# Antibody Fv variants against a YlxP-like protein

The target was a YlxP-like protein from Actinomycetota: MFVGALELDILLGDVHSLKQKRSVVRPVLAEVRKRFAVSVAEAGHTDLHRRTLIGVAVVAEAGEHVRDVLDSCERYVASRPEFELLSAHRRLLGPDD

The starting Fv, numbered sequentially along each chain, was: VH: QVQLQESGPGLVKPSETLSLTCTVSGFSIYDSFLHWVRQAPGKGLEWLGVIYSRSDPVYNTPFTSRLTISVDTSKNQFSLKLSSVTAADTAVYYCARKNKSGGYHWGQGTLVTVSS VL: EIVLTQSPDFQSVTPKEKVTITCRASQSVGMSLHWYQQKPDQSPKLLIKHADELLSGIPSRFSGSGSGTDFTLTINSLEAEDAATYYCQQYYKGDRTFGQGTKLEIK

The two are predicted to dock like this:
């Protein structure tokens, strides 16, 4: 069993309040969850209206599949014109972890 | 047509503050991710930081104590100030704006020389 | 600090040949790597984002591959207009660093 985690640190664009932030971020989280069948949530910067940390987690039998799924999630989120991806951190836990 | 133009003094003395302005036309700077990048002569590119409108900028870690990026939306300009410069800060400085396709529009760059 | 080391630093190449440029990171950056092209006296141009995603308008002869610490930019049939310096850039950490560059010249 392999488990992958991805953290995406994102600068948001046209966002002026925490309420507006949720309306921009939540549809992206929903699409990532639906499209890639992963666990996804805002995992940091929750008190900032122009910053978010999106966390993704996935489990699979093959490590390459975990990597492929995380790659797809990262590309989708980073492709959003209203987002500037500042950093992406990954952790992979294998059967020996 | 989107254009970015860097402007400022070409020569700055050591220990002083380097100050540059990027003027953007063809787009409102208010809704833009705006970057500063530099390139020392014969060296690679170095990312300095990013700002969106009048929000807090994000700086590359080595520059957090010396760098200020700010936006003047009324003039469609954004600026860079780098304090306490040395000869190591001699570079071509570029401003850049993220476009809707995920790429960037770049200025043509301006050389700043730090010398006595 | 994450250091990116490119190979080669310089290469003189013949049109129509396949060219491979590598970028090695001092620690894993996942897929958080971009490739840029900079022609003489021009500003940099983003070619490939996220290690292997070719930007719209970039010729299909360009491709990127790799993950973790080892990345490759490939030009499958070199054109004379591809003479430039190529840079990899990581954005895995907030300090975003570039490789030292690989200069291609056409014979």
């Amino acid at each position: 069993m392999f488990v992958g985690a991805l953290e995406l640190d994102i600068l948001l664009g046209d966002v002026h309040s925490l309420k507006q932030k949720r309306s921009v971020v939540r549809p992206v989280l929903a699409e990532v969850r639906k499209r890639f069948a992963v666990s996804v949530a805002e995992a940091g910067h929750t008190d900032l209206h122009r910053r978010t940390l999106i966390g993704v987690a996935v489990v699979a039998e093959a490590g390459e599949h975990v990597r492929d799924v995380l790659d797809s999630c990262e590309r989708y989120v980073a492709s959003r014109p209203e987002f500037e991806l500042l950093s992406a951190h990954r952790r992979l836990l294998g059967p020996d972890d | 047509q989107v254009q970015l133009q860097e402007s400022g003094p070409g020569l700055v003395k050591p220990s002083e503050t380097l100050s540059l302005t990027c003027t953007v036309s063809g787009f409102s700077i208010y809704d833009s991710f705006l970057h500063w990048v530099r390139q020392a002569p014969g060296k690679g590119l170095e990312w300095l930081g990013v700002i969106y409108s009048r929000s807090d900028p994000v700086y590359n870690t080595p520059f957090t104590s010396r760098l200020t990026i700010s936006v003047d939306t009324s003039k469609n300009q954004f600026s860079l100030k780098l304090s306490s410069v040395t000869a190591a800060d001699t570079a071509v400085y570029y401003c850049a704006r993220k476009n809707k396709s995920g790429g960037y529009h770049w200025g043509q760059g301006t050389l700043v020389t730090v010398s006595s | 600090e994450i250091v990116l080391t490119q190979s080669p630093d310089f290469q003189s190449v013949t049109p129509k040949e396949k060219v491979t440029i590598t970028c090695r990171a001092s620690q894993s950056v996942g897929m958080s790597l971009h490739w840029y092209q900079q022609k003489p006296d021009q500003s940099p141009k983003l070619l490939i984002k996220h290690a292997d995603e070719l930007l719209s308008g970039i010729p299909s002869r360009f491709s990127g591959s790799g993950s973790g610490t080892d990345f490759t930019l490939t030009i499958n049939s070199l054109e004379a207009e591809d003479a430039a310096t190529y840079y990899c850039q990581q954005y895995y950490k907030g300090d975003r660093t570039f490789g030292q560059g690989t200069k291609l010249e056409i014979k």

All structures and binding outcomes here were predicted by computer, and none was measured.

1. Engagement of the target by the VH Y52L/S55W variant was predicted to wane, so the starting Fv remained the reference. In CDR-H2, Tyr52 had lain against target Gly13, Asp14 and Arg50, hydrogen-bonding to the last two, while VH Ser55 rested on Arg50. The variant could not be placed reliably on the target, and neither swap could be blamed alone.

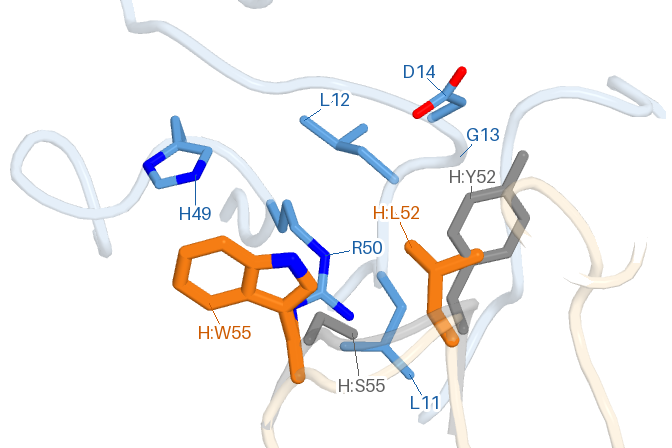
VH Y52L/S55W, with old side chains in gray, new ones in orange, and target residues including Gly13, Asp14 and Arg50 in blue. In every panel, a dashed line is a polar contact in that particular model; the discussion ignores those that don't recur across predictions.

2. Following VL M31I/K93D, the Fv was expected to bind far more tightly, and it became the reference. In CDR-L1, Met31 had met the target helix at Asp71, whereas Ile31 also covered Glu74 and Arg75. In CDR-L3, Asp93 only grazed target His89, where lysine had packed. Target Arg75 gained a salt bridge from VL Glu53 and a hydrogen bond from the VL His50 backbone. A closer fit to the helix seemed a plausible cause, though the swaps were not separated.

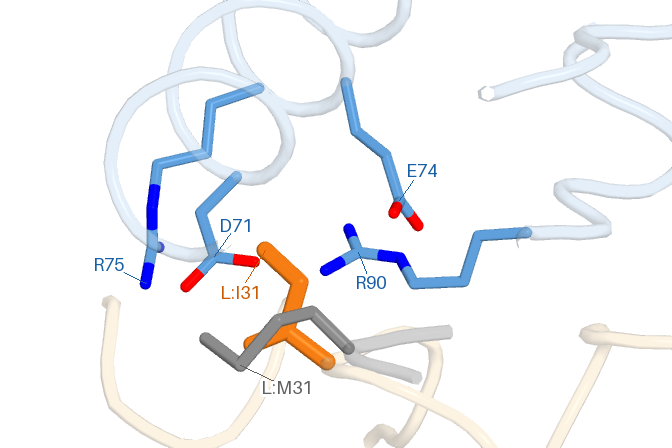
VL M31I beside target Asp71, Glu74 and Arg75.

3. As for VL E53Y/Y92S, predicted binding ended up far worse, and the pair was dropped. In CDR-L2, Tyr53 found no lasting contact to replace the glutamate's salt bridge with target Arg75. In CDR-L3, Ser92 kept the backbone pairing with target Ala88, but lost the tyrosine's packing along Ala88, His89 and Arg90 and its hydrogen bond to the Arg90 backbone. Either loss could have been costly.

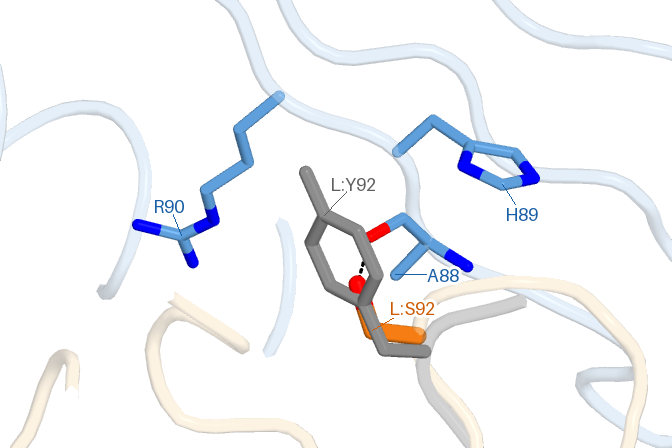
VL Y92S with target Ala88, His89 and Arg90.

4. With VH Y52N/VL Y91L made, binding was predicted to be better, and both swaps entered the reference. The smaller VH Asn52 stayed against target Leu11 and hydrogen-bonded to the backbone of Leu12 instead of Asp14. Nearby, VH Tyr30 reached target Asp14 and VH Arg54 reached His16. VL Leu91 gave up the tyrosine's hydrogen bond to target Glu74 and made only glancing contacts, while VL His50 picked up a bond to that glutamate.

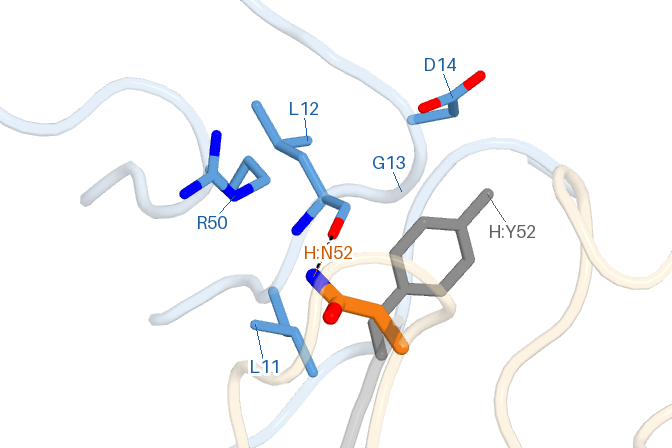
VH Y52N near target Leu11, Leu12, Asp14 and Arg50.

5. VL G94Y left computed binding flat against the reference and was not kept. Gly94 in CDR-L3 had paired its backbone with target Leu86. Tyrosine traded that bond for packing against target Asp9, Leu86 and Ser87 and a hydrogen bond to Asp9. The gains and losses may have cancelled.

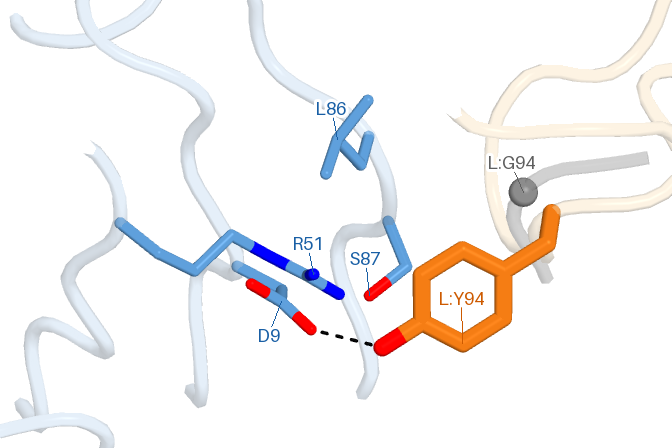
VL G94Y beside target Asp9, Leu86 and Ser87.

6. Predicted engagement of the target by the VL G94I variant intensified, making it the reference. Isoleucine also gave up the backbone bond, but laid a branched aliphatic side chain against target Leu86, and VL Asp93 gained a hydrogen bond to target His89. That bond had appeared with tyrosine too, so a compact hydrophobic match to Leu86 seemed the likelier explanation.

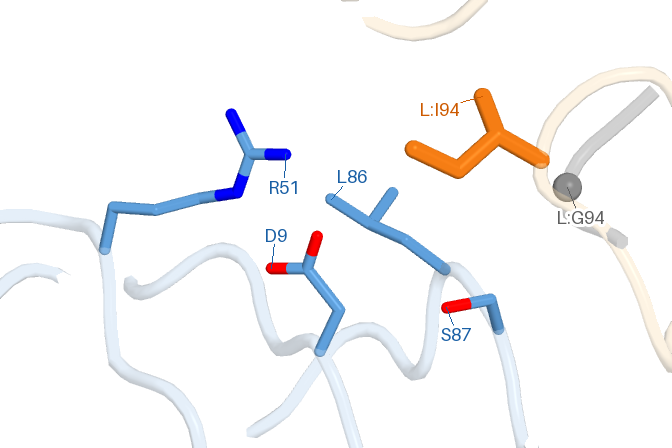
VL G94I beside target Asp9, Leu86 and Ser87.

7. Following VL R96I, the Fv was expected to bind less tightly, and the arginine stayed. From CDR-L3, Arg96 had formed a salt bridge with target Glu84 and a hydrogen bond to the Leu85 backbone. Isoleucine could supply neither and made no persistent contact. A new bond from VH Tyr104 to Glu84 apparently did not compensate.

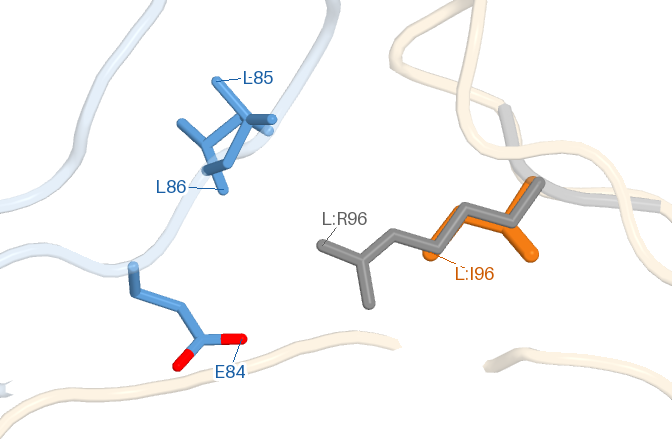
VL R96I with target Glu84, Leu85 and Leu86.

8. As for VH N52Y/VL E53Q, modelled binding ended up worse, and the reference stood. VH Tyr52 returned to target Gly13 and Asp14, the bond to Leu12 disappeared, and VH Tyr30 and Arg54 lost their hold on that loop. VL Gln53 still lay against target Arg75 but lacked the charge for a salt bridge. Either site might have contributed.

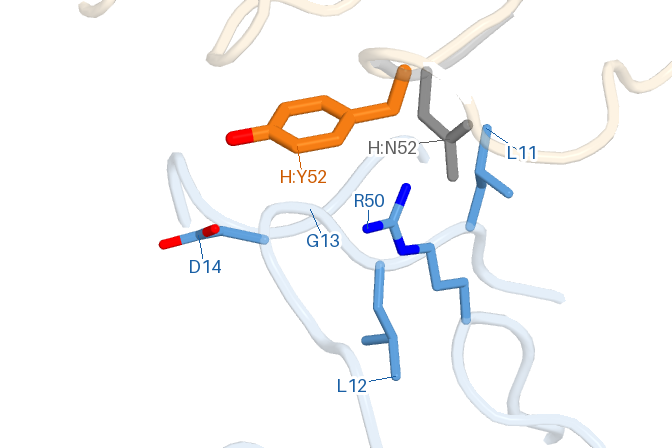
VH N52Y near target Leu12, Gly13, Asp14 and Arg50.

9. With VL I31F/I94V made, binding was predicted to be poorer, so both isoleucines stayed. Phe31 contacted target Asp71 and Arg75 as before, while the shorter Val94 only brushed target Leu86 and Ser87. Hydrogen bonds from VL His50 to target Arg75 and from VL Tyr92 to target Arg90 were also lost. The ring's bulk, the valine's shorter reach, or both may have loosened the fit.

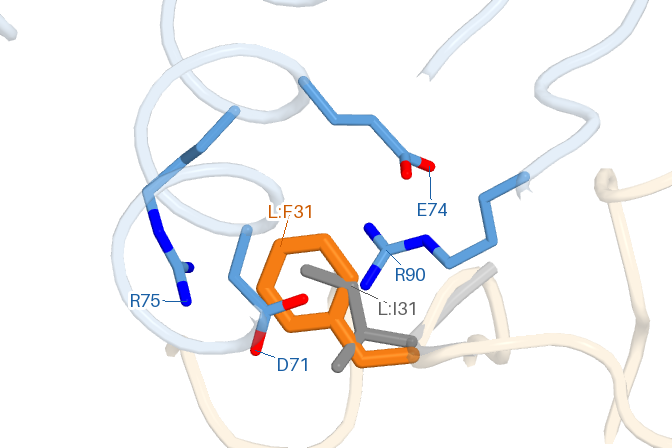
VL I31F beside target Asp71, Arg75 and Arg90.

10. VH V50L left predicted binding level with the reference and was not adopted. Val50 in CDR-H2 had sat at the edge of contact with target Leu11, Glu84 and Leu86. Leucine reached Glu84, but extra hydrocarbon against a charged residue presumably offered little.

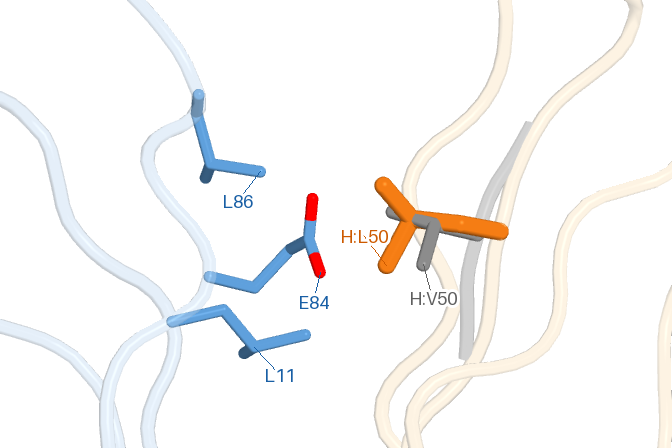
VH V50L with target Leu11, Glu84 and Leu86.

11. Modelled engagement by the VH N52Y variant waned, and Asn52 was retained. Tyrosine again exchanged the bond to the target Leu12 backbone for contacts with Gly13 and Asp14, while VH Tyr30 left Asp14 and VH Arg54 left Asp14 and His16. This single swap isolated the preference for asparagine, probably because a small polar residue could bond to the loop and still let its neighbours approach.

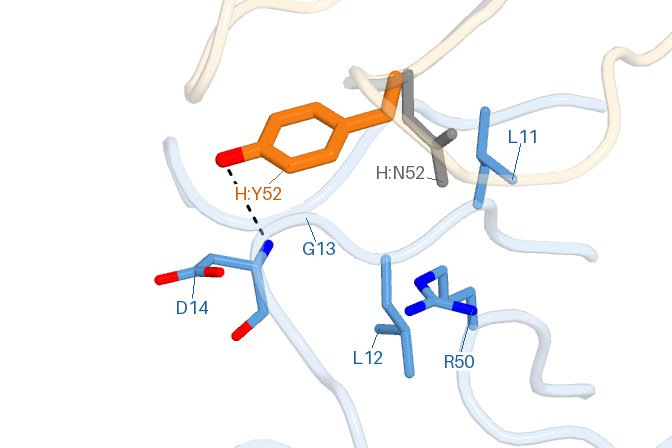
VH N52Y near target Leu11, Leu12, Gly13 and Asp14.

12. Following VL L91Y/D93E, the Fv was expected to bind about as tightly as the reference, which was kept. Tyr91 recovered its hydrogen bond to target Glu74 and its contact with Leu85, but the longer Glu93 lost the bond to target His89. VL Arg96 gave up its salt bridge with target Glu84 and gained contacts with Leu86. The rearrangement looked like an even trade.

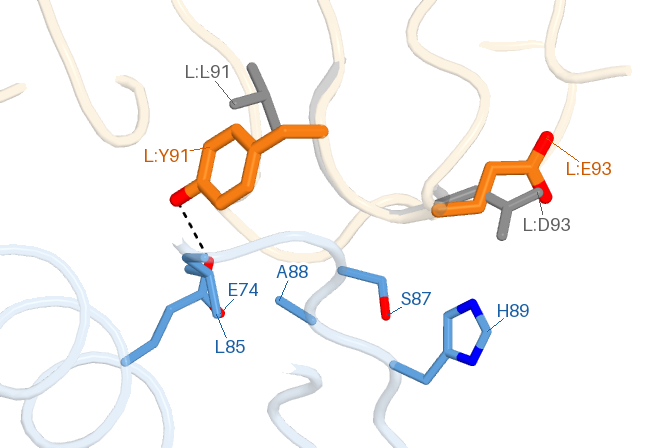
VL L91Y/D93E with target Glu74, Leu85 and His89.

13. As for VH H35L/VL I31N, computed binding ended up worse, and neither swap was kept. His35 in CDR-H1 had hydrogen-bonded to target Glu84, whereas leucine held no stable contact. VL Asn31 still met target Asp71 but no longer Arg75. A polar partner and a hydrophobic contact had gone together, leaving their shares unresolved.

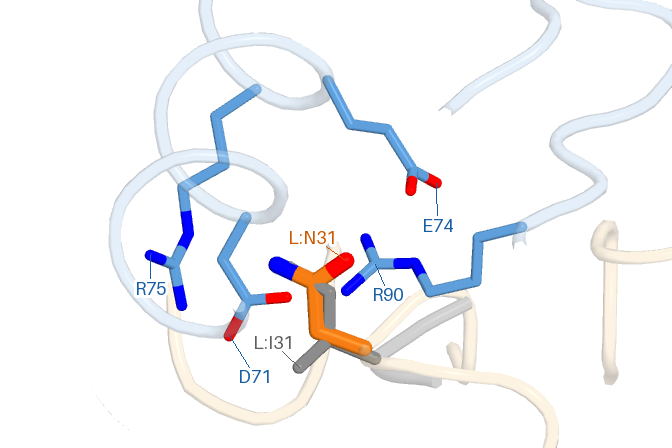
VL I31N beside target Asp71, Glu74 and Arg75.

14. With VH Y30S/VL D93R made, binding was expected to be poorer, and the pair was set aside. Ser30 in CDR-H1 scarcely reached target Asp14, where the tyrosine had rested. VL Arg93 reversed the charge and replaced the hydrogen bond to target His89 with marginal contacts. Either change could have accounted for the decline.

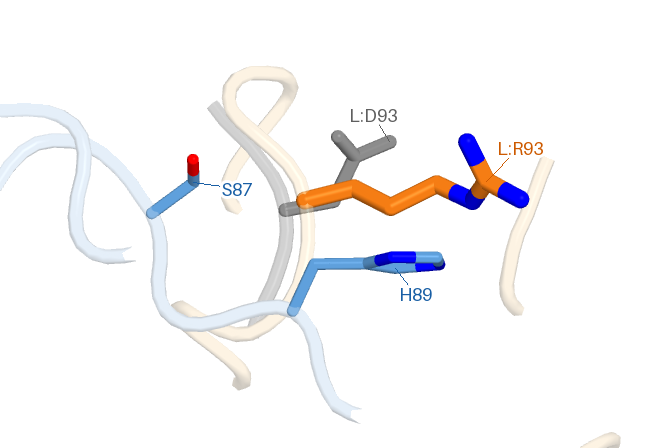
VL D93R with target Ser87 and His89.

15. VL I31Y/H50W sent predicted binding far below the reference and was discarded. Both original residues had faced the target helix, Ile31 at Asp71 and Arg75, and His50 of CDR-L2 at Glu74 and Arg75. Two larger aromatics may have crowded this surface, but the variant gave no trustworthy bound structure in which to check.

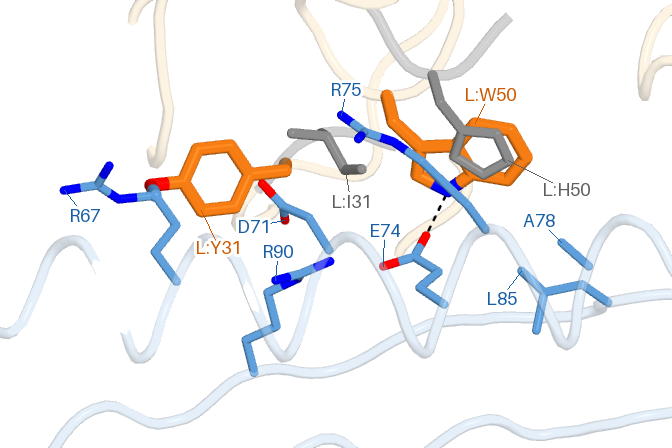
VL I31Y/H50W beside target Asp71, Glu74, Arg75 and Ala78.

16. Predicted engagement by the VH V58L/VL L91E variant persisted essentially unchanged, and the reference stood. Leu58 in CDR-H2 leaned on target Leu86 as valine had. VL Glu91, like leucine, only skimmed target Leu86, Ser87 and Ala88, which might explain why a charge was tolerated there.

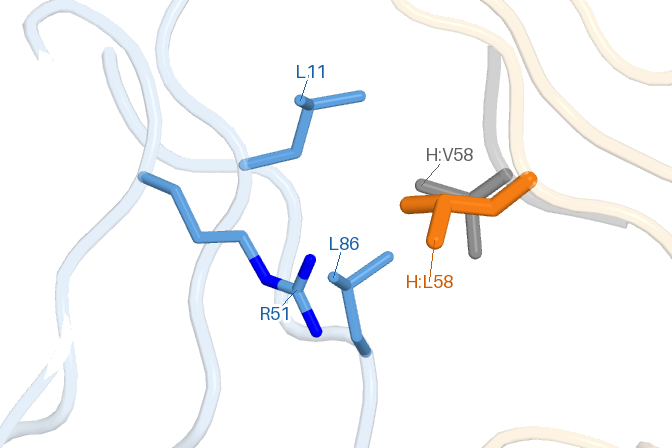
VH V58L with target Leu11, Arg51 and Leu86.

17. Following VL R96L, the Fv was predicted to bind less tightly, so Arg96 stayed again. Leucine made only slight contact with target Leu86 and lost both the Glu84 salt bridge and the bond to the Leu85 backbone. Together with the isoleucine variant, this suggested that aliphatic bulk could not replace arginine's reach and polar bonding.

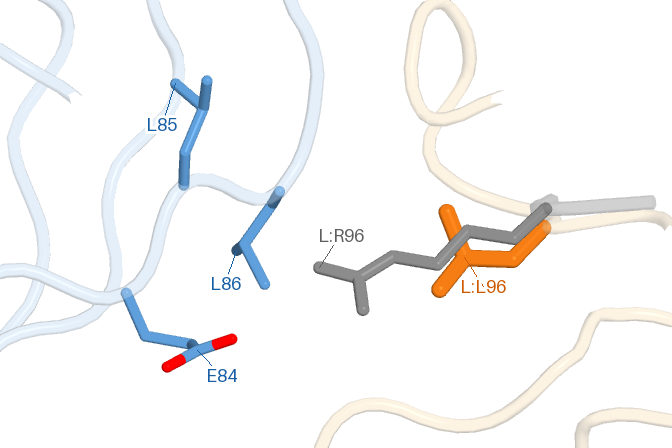
VL R96L with target Glu84, Leu85 and Leu86.

18. As for VH K98G, modelled binding ended up about as good as before, and the reference was unchanged. Lys98 in CDR-H3 had formed a salt bridge with target Glu84, which glycine hardly approached. The lost contacts did not explain this tolerance, although VH His35 and VL Arg96 may have been partners enough for the carboxylate.

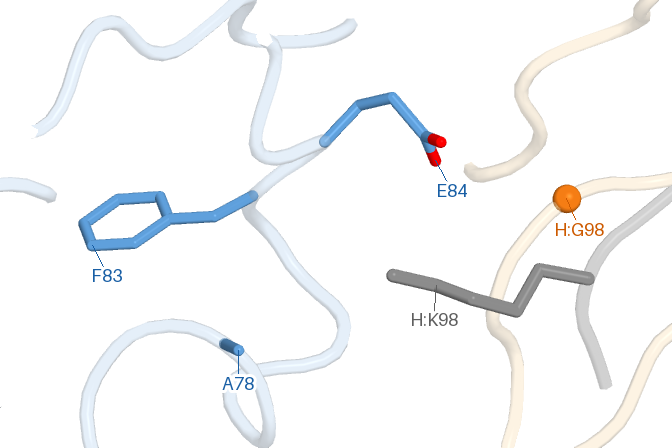
VH K98G near target Ala78, Phe83 and Glu84.

The best design overall was variant 6, which carried VH Y52N and VL M31I/Y91L/K93D/G94I. It had a confidently modelled interface and was predicted to bind far better than the starting Fv.

Its sequence was: VH: QVQLQESGPGLVKPSETLSLTCTVSGFSIYDSFLHWVRQAPGKGLEWLGVINSRSDPVYNTPFTSRLTISVDTSKNQFSLKLSSVTAADTAVYYCARKNKSGGYHWGQGTLVTVSS VL: EIVLTQSPDFQSVTPKEKVTITCRASQSVGISLHWYQQKPDQSPKLLIKHADELLSGIPSRFSGSGSGTDFTLTINSLEAEDAATYYCQQLYDIDRTFGQGTKLEIK

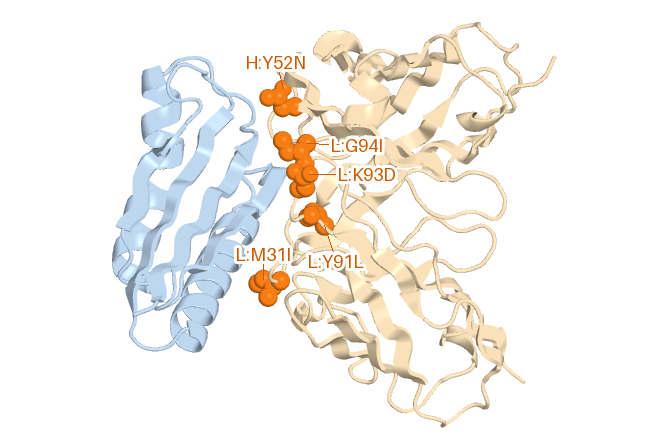
The whole final complex, with the target in pale blue, the Fv in pale orange, and side chains that differ from the start as orange spheres.

On the evidence of single swaps, the predictions favored a small polar asparagine at VH 52 for the target backbone at Leu12, a branched hydrophobic isoleucine at VL 94 for target Leu86, and arginine at VL 96 for target Glu84 and the Leu85 backbone. With less certainty, since the swaps came in pairs, they favored VL Ile31, His50 and an acidic Glu53 around Arg75 of the target helix, and an aromatic VL Tyr92 with a short acidic Asp93 along the strand from Ala88 to Arg90. The same caution applied to VH His35 at target Glu84 and VH Tyr30 at target Asp14. VH Phe33 lay across two target segments in both the starting and final designs but was never varied.

The predictions disfavored tyrosine at VH 52 and aliphatic residues at VL 96, as well as variants that put larger aromatics against the helix or removed the charge at VL 53. VH 50, 58 and 98 and VL 91 appeared more permissive. Overall, they favored side chains matched in size and polarity to the local target surface, and added contact alone did not reliably improve predicted binding.